The target was an ANTAR domain-containing protein: MRQQEDSVHRIIALQQEVEQLKHAVVSHAVVDQAIGVVIAYAGVLPGTAWDVLKEVSQHTNTKLREVAEHIVQWPRCEWLPPEIRQALDSSVERHRHSPVPSGSVDAR

The starting antibody Fv had a heavy chain (HC) and a light chain (LC), each numbered sequentially: VH: QITLKESGPTLVKPTQTLTLTCTVSGFSLTDSNVNWIRQPPGKALEWLGVINFRGGTQYNAAFMSRLTITKDNSKNQVVLTMNNMDPVDTATYYCARLGGVYGDDDDYYWGQGTLVTVSS VL: DIQMTQSPSSLSASVGDRVTITCKASQDVRYFLAWYQQKPGKAPKLLIYDASIRATGVPDRFSGSGYGTDFTFTISSLQPEDIATYFCQQDRNFRSTFGQGTKLEIK

Predicted structure:
Amino acid sequence: MRQQEDSVHRIIALQQEVEQLKHAVVSHAVVDQAIGVVIAYAGVLPGTAWDVLKEVSQHTNTKLREVAEHIVQWPRCEWLPPEIRQALDSSVERHRHSPVPSGSVDAR
Amino acid sequence: QITLKESGPTLVKPTQTLTLTCTVSGFSLTDSNVNWIRQPPGKALEWLGVINFRGGTQYNAAFMSRLTITKDNSKNQVVLTMNNMDPVDTATYYCARLGGVYGDDDDYYWGQGTLVTVSS
Amino acid sequence: DIQMTQSPSSLSASVGDRVTITCKASQDVRYFLAWYQQKPGKAPKLLIYDASIRATGVPDRFSGSGYGTDFTFTISSLQPEDIATYFCQQDRNFRSTFGQGTKLEIK
Repeated sequence: MRQQEDSVHRIIALQQEVEQLKHAVVSHAVVDQAIGVVIAYAGVLPGTAWDVLKEVSQHTNTKLREVAEHIVQWPRCEWLPPEIRQALDSSVERHRHSPVPSGSVDAR
Repeated sequence: QITLKESGPTLVKPTQTLTLTCTVSGFSLTDSNVNWIRQPPGKALEWLGVINFRGGTQYNAAFMSRLTITKDNSKNQVVLTMNNMDPVDTATYYCARLGGVYGDDDDYYWGQGTLVTVSS
Repeated sequence: DIQMTQSPSSLSASVGDRVTITCKASQDVRYFLAWYQQKPGKAPKLLIYDASIRATGVPDRFSGSGYGTDFTFTISSLQPEDIATYFCQQDRNFRSTFGQGTKLEIK
């Protein structure tokens, strides 16, 4: 009885810890995934894609993780909020002289 | 290990200018925003302002006429300047990271705070 | 700016009681809501972030819920060491705002 109750409490505590670790992994992953989408869209190096995300976040007054959420869903939904899209394309244009240009002309 | 530490005078006379320095370690000021917050004794926290990773600032409207936040990324320092201090400005002043980058508790760090007393 | 209205302003409860504190935002903050514990002379200690996620090392009696404008913080079984002031913080728009605080006492 007592040993079984102690084991149940240990299992519950471990399950809570696992859920907290899963949350942290998912949260970090969305930012890294957004970097990948920007790399694919703009043809820039990963460090440049990171700078682009930071610039978009600042310009739109939107938390970086919220910007990342929009960018990660963008290829499937084929839509970004207009302010985010405009800031993204402006930021990419400022970096247009990277070694691997991704199309310096926005959508045209 | 991420830390923020406030330093500066603990006693200021009315009408003088307060200058506080937040020294950060364990992260780059080009990758995070830093906030200033104060707490008068026994009262609620008051957000003063923020400086973002590109150096842009936003201020609480109640303080913006006499408040300036600057930073030096290479020195890992964020500086709060507040003009025309008054005894009601007596408070503990904090610098802090207040969330929203990665979505874990590493986004949140507070300095220990520094009490600034404004009296004649 | 987004106003955070916290209630109650003070609360007296017995050890073992369930304690509930609420915050209401004047605008949608989604999940960008944190809860803090503050003891006299100390910096605020993060308990809950993203409305419902317990920070590392925080006991499981502390929990948060809500999304958008209405948020709830709960202590499931009050302990003597939980005497403190508790407050919420929103940070959706980089202009953080804080609830007024709830002073929690043991009766």

All the structures and binding effects that follow were predicted by computer, and none was measured at the bench.

## Variant 1: HC D104G

We began in CDR-H3 with HC D104G, which removed an aspartate that lay against target H28 and hydrogen-bonded to it. The modelled interface improved, and this variant became the current lead. The glycine only grazed target S27 and R65, but HC V101 gained a backbone hydrogen bond to that arginine. Dropping the side chain may have let the loop settle more comfortably.

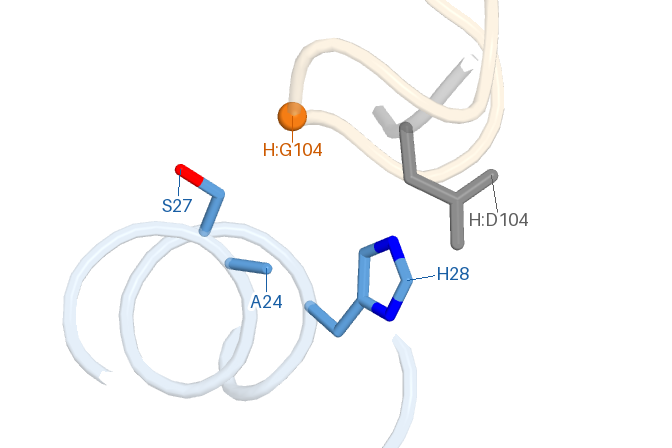
HC D104G is shown with the old residue in gray, the new one in orange, and target A24, S27 and H28 in blue. Here and below, any dashes link polar atoms that lie close in one sampled model; some don't hold up in repeat predictions, and the text doesn't count them.

## Variant 2: LC R54P

In CDR-L2, LC R54P replaced an arginine that merely brushed target Q20. The variant ranked worse. Proline made no lasting contact, and since so little had been lost directly, its constraint on the loop backbone was a plausible cause.

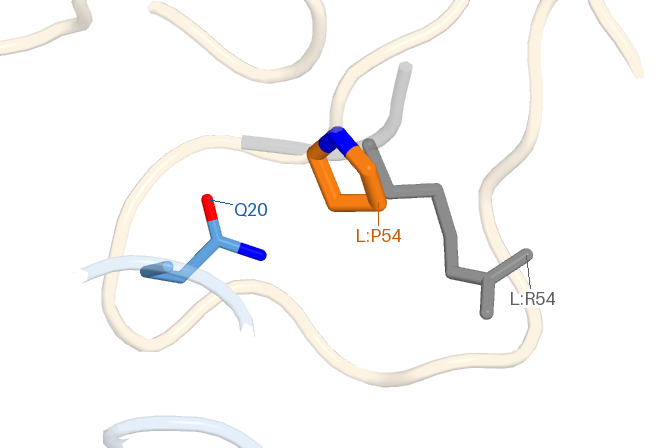
LC R54P is shown with target Q20.

## Variant 3: HC D31Q

Next came HC D31Q in CDR-H1. This aspartate rested on target W50, hydrogen-bonded to it and formed a salt bridge with target K54. The substitution was predicted to be deleterious. Glutamine held none of those contacts, and gains by other residues did not compensate. A longer, uncharged side chain apparently could not stand in for the compact carboxylate.

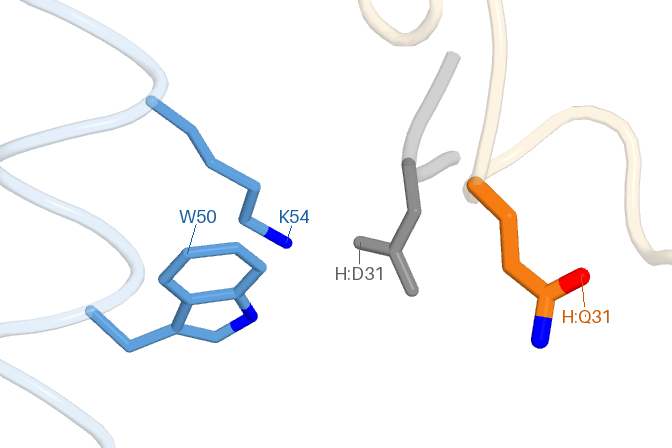
HC D31Q appears with target W50 and K54.

## Variant 4: HC R54E and LC F32R

HC R54E reversed the charge of an arginine that paired with target E55 and lay along target Q58, while LC F32R replaced a ring resting on target R65 and E66. The modelled interface deteriorated. The glutamate only skimmed target E55, Q58 and H59, and the new arginine sat near target R65. Like charges could have repelled at either site.

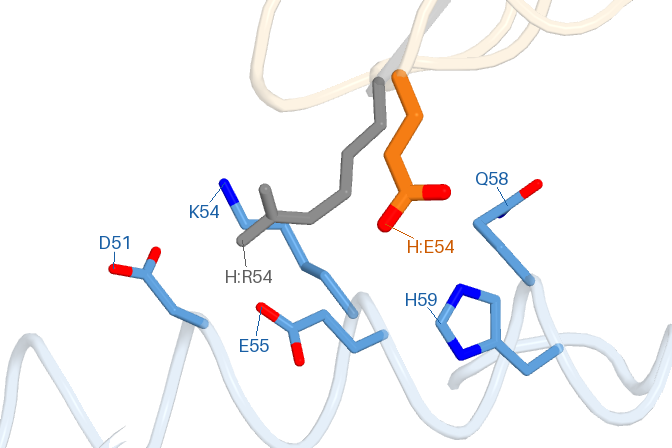
HC R54E is shown with target D51, K54, E55, Q58 and H59.

## Variant 5: HC D31L

HC D31L put a hydrophobic side chain in place of the aspartate that engaged target W50 and K54. This was expected to reduce affinity. Leucine made only glancing contact with the lysine and, as with glutamine, HC T30 and HC G99 lost their backbone hydrogen bonds to the target. Together, the two replacements suggested that the carboxylate itself mattered.

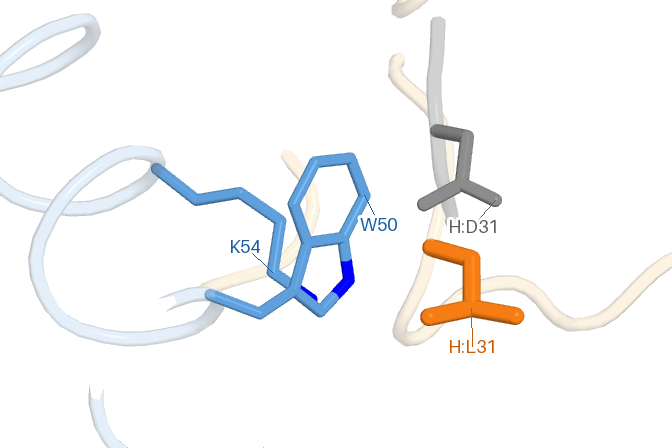
HC D31L appears with target W50 and K54.

## Variant 6: LC N93T

In CDR-L3, LC N93T exchanged an asparagine that scarcely reached target K63. The variant ranked better and became the current lead. Threonine touched that lysine just as lightly, so the local contacts did not explain the result. Farther away, HC R54 gained a hydrogen bond to target Q58 and HC V101 met target L64, perhaps reflecting a small shift in pose.

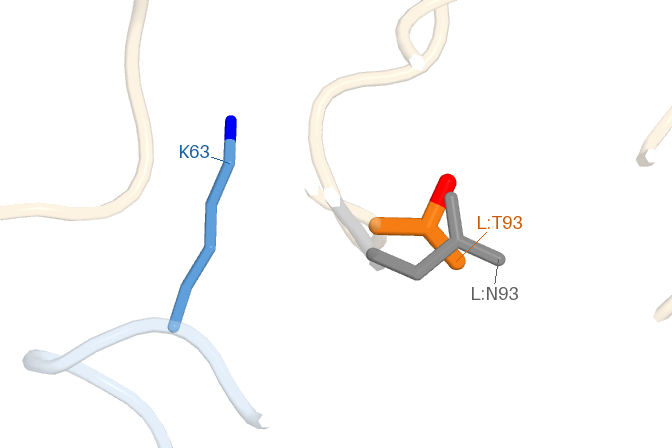
LC N93T is shown with target K63.

## Variant 7: HC G100D and HC G104D

HC G100D replaced a glycine whose backbone bonded to that of target R65, and HC G104D restored aspartate where glycine grazed target S27 and R65. The pair was predicted to be deleterious. HC D104 again bonded to target H28, but HC D100 lost the backbone link. Either side chain might have crowded the loop, and the first variant had already favored glycine at HC position 104.

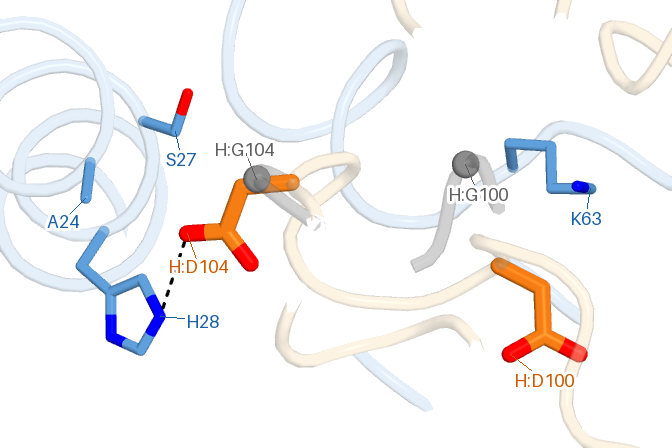
HC G100D and HC G104D appear with target A24, S27, H28 and K63, with the old binder overlaid on the new pose.

## Variant 8: HC G104R and LC F32L

HC G104R added a long side chain where glycine brushed target S27 and R65, and LC F32L removed the ring lying on target R65 and E66. This combination ranked worse. The new arginine pressed against target S27 and H28 and bonded to the histidine, which lost its bonds to HC G103 and HC D106. Leucine hardly reached the ring's former partners. Displaced hydrogen bonds or thinner packing could each have been responsible.

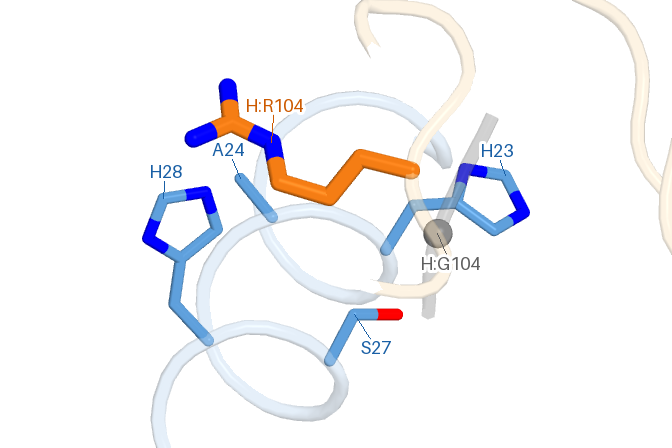
HC G104R is shown with target H23, A24, S27 and H28.

## Variant 9: HC D106L and LC D50W

Two aspartates changed here, through HC D106L and LC D50W. The first had hydrogen-bonded to target H28, and the second had bonded to target H23 and paired with target R65. The modelled interface deteriorated sharply. Leucine lay against target A24 and H28 and tryptophan against target S27 and R65, while LC Y31 lost its packing with that arginine. The added bulk may have disturbed the surrounding fit.

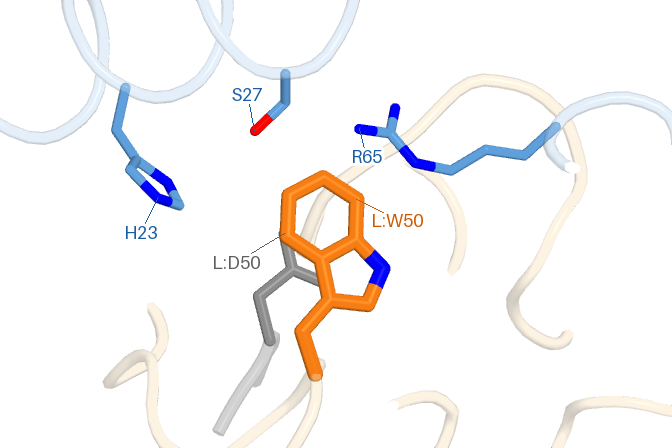
LC D50W appears with target H23, S27 and R65.

## Variant 10: HC T30L and LC F32E

HC T30L altered a residue whose backbone bonded to target K54, and LC F32E put an acid in place of the ring on target R65 and E66. The pair was predicted to be neutral and was not kept. Leucine preserved the backbone bond, which needed no particular side chain. Glutamate formed a salt bridge with target R65 but sat near target E66, so attraction and repulsion may have cancelled.

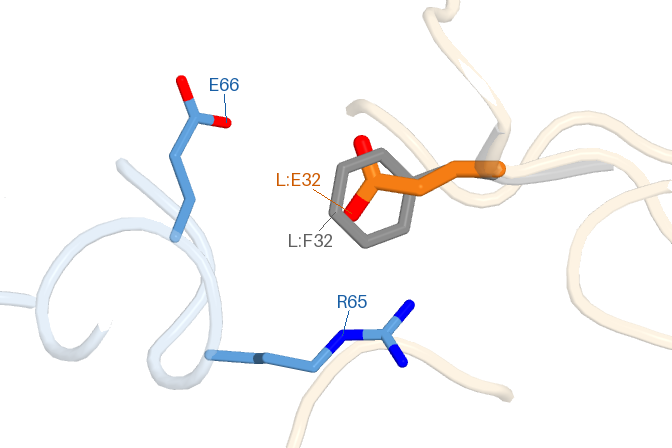
LC F32E is shown with target R65 and E66, with the old binder overlaid on the new pose.

## Variant 11: HC F53Q and LC R92Y

HC F53Q replaced a ring nestled against target K54 and L64, and LC R92Y replaced an arginine paired with target E66. The variant ranked far worse. The antibody could no longer be placed reliably on the target, so there were no new contacts to interpret. Losing the nonpolar packing, the salt bridge or both might have been to blame.

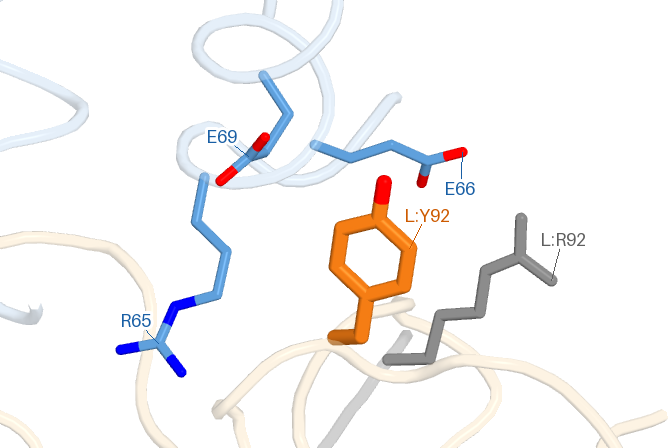
LC R92Y appears with target R65, E66 and E69.

## Variant 12: HC G100Y

HC G100Y, on its own, changed the glycine that bonded backbone to backbone with target R65. It was expected to reduce affinity greatly. Tyrosine found a hydrogen bond to target S57 and leaned on target L64, yet both it and HC V101 were left without their backbone bonds to the arginine. As with aspartate here, a side chain probably kept the two main chains from approaching closely.

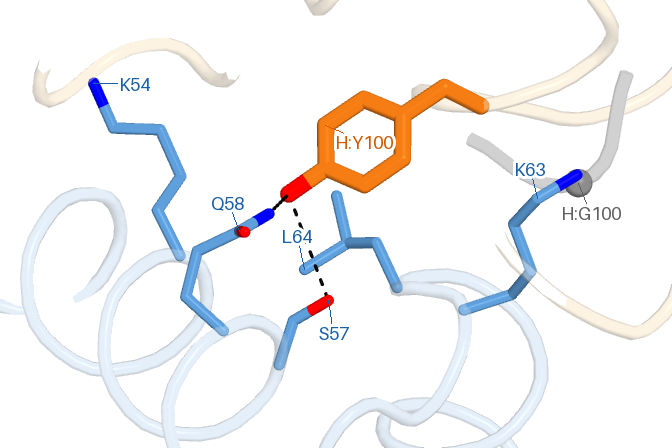
HC G100Y is shown with target K54, S57, Q58, K63 and L64, with the old binder overlaid on the new pose.

## Variant 13: HC D106L

HC D106L now came alone, removing the aspartate bonded to target H28. The ranking was essentially unchanged, and the current lead stayed. Leucine made no persistent contact, so that hydrogen bond seemed dispensable. This pointed to LC D50W, alone or in combination, as the source of the large loss in variant 9.

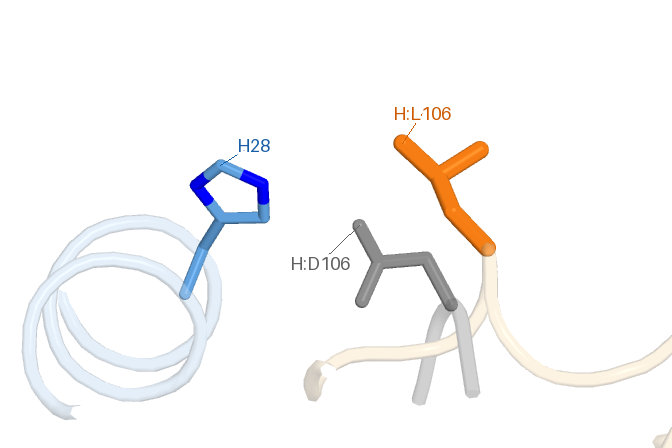
HC D106L appears with target H28.

## Variant 14: HC N52Q and HC R54L

In CDR-H2, HC N52Q lengthened a residue touching target Q58. Alongside it, HC R54L replaced the arginine that lay across target E55 and Q58, with a salt bridge to one and a hydrogen bond to the other. The pair was expected to enhance affinity, and both entered the current lead. Glutamine still touched target Q58, while leucine covered both target residues and bonded to Q58 through its backbone. Packing on this helix seemed to matter more than the charge pair, though neither substitution was tested alone.

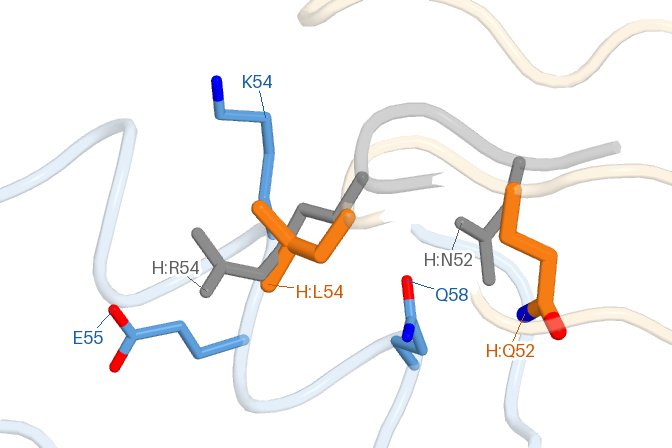
HC R54L and HC N52Q are shown with target K54, E55 and Q58.

## Variant 15: HC N33D and HC V101Y

HC N33D changed a residue with no stable target contact, and HC V101Y enlarged one whose backbone bonded to target R65. The modelled interface held about level, and neither was carried forward. Aspartate remained unengaged, while tyrosine kept the backbone bond and lay against target K63. That lysine lost its salt bridge to LC D91, so gains and losses may have balanced.

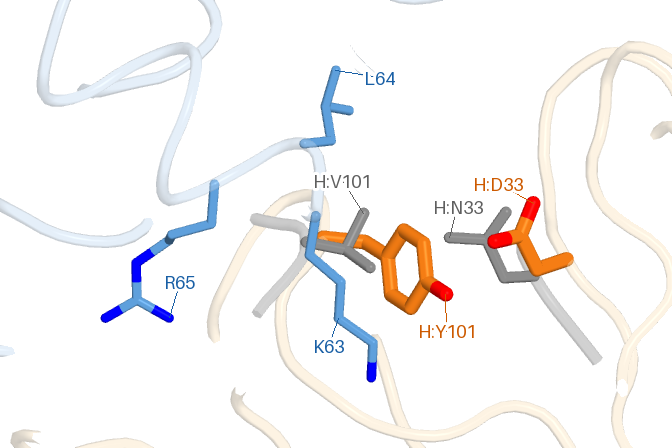
HC V101Y and HC N33D appear with target K63, L64 and R65.

## Variant 16: LC D50L

LC D50L removed the aspartate that formed a salt bridge with target R65. The substitution was predicted to be neutral and was set aside. Leucine scarcely reached the arginine, but HC Y102 gained contacts with target H28, V31 and R65, possibly compensating. The earlier trouble with tryptophan therefore looked more like a matter of size than of lost charge.

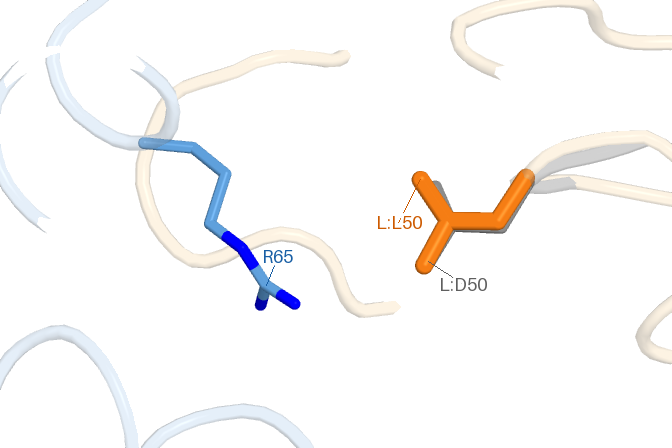
LC D50L is shown with target R65, with the old binder overlaid on the new pose.

## Variant 17: HC D31L and HC G99D

HC D31L again removed the partner of target W50 and K54, this time with HC G99D, at a glycine whose backbone bonded to target K63. The pair was predicted to be strongly deleterious. Leucine touched target W50 and aspartate touched target K63, but the backbone bonds from HC positions 99 to 101 all disappeared. HC D31L had been costly alone in an earlier lead, and the disturbed CDR-H3 probably deepened the loss.

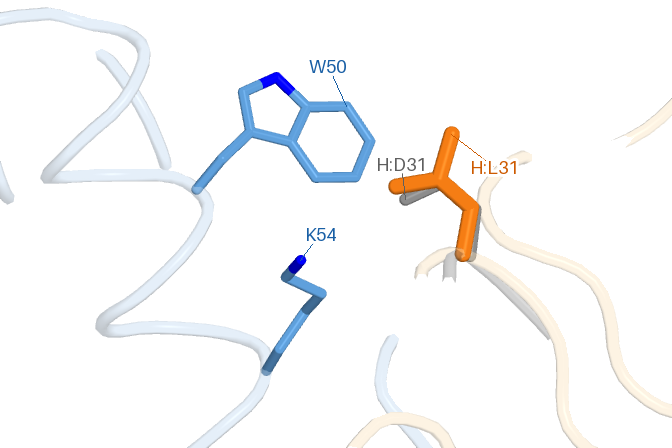
HC D31L appears with target W50 and K54.

## Variant 18: HC Q52M

HC Q52M swapped the glutamine resting on target Q58 for a nonpolar residue of similar length. The variant ranked about the same, so glutamine stayed. Methionine made the same contact, suggesting that the amide was not essential.

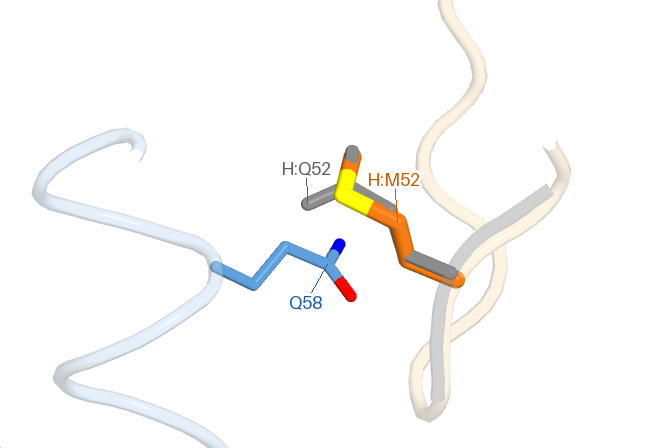
HC Q52M is shown with target Q58.

## What the predictions favored

The best design was variant 14, which carried HC N52Q, HC R54L, HC D104G and LC N93T. It ranked far better than the start and had a confidently modelled interface: VH: QITLKESGPTLVKPTQTLTLTCTVSGFSLTDSNVNWIRQPPGKALEWLGVIQFLGGTQYNAAFMSRLTITKDNSKNQVVLTMNNMDPVDTATYYCARLGGVYGGDDDYYWGQGTLVTVSS VL: DIQMTQSPSSLSASVGDRVTITCKASQDVRYFLAWYQQKPGKAPKLLIYDASIRATGVPDRFSGSGYGTDFTFTISSLQPEDIATYFCQQDRTFRSTFGQGTKLEIK

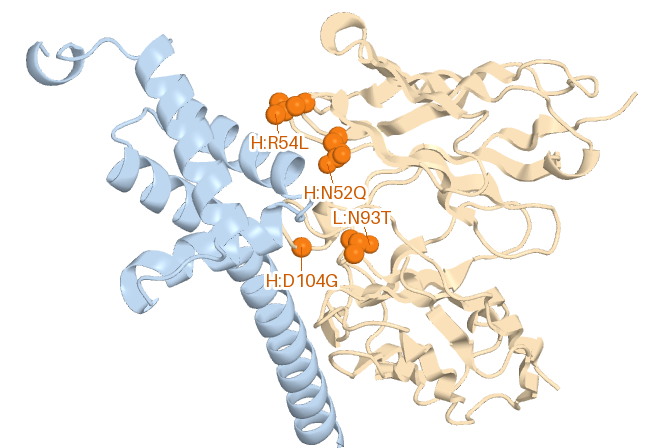
The final complex is shown with the target in pale blue, the binder in pale orange and the side chains that differ from the start as orange spheres.

So what did this target want? The predictions favored a CDR-H3 whose backbone could bond along target K63, L64 and R65, with glycine at HC position 100 and probably 99, and another glycine farther along at HC position 104. They also favored aspartate at HC position 31, facing target W50 and K54. Against target E55 and Q58, they preferred leucine at HC position 54 together with glutamine or methionine at HC position 52.

HC F53 on target K54 and L64 and LC R92 opposite target E66 looked worth keeping, though they were only changed together. LC R30 paired with target E66 and E69, and LC F94 covered target N61 to K63, but neither was varied.

The predictions argued against side chains that crowded the CDR-H3 backbone, proline at LC position 54 and, less directly, great bulk at LC position 50 or uncompensated like charges near target E55 and R65. Several side-chain hydrogen bonds and salt bridges were expendable, whereas every variant that broke the backbone pairing with target R65 ranked worse.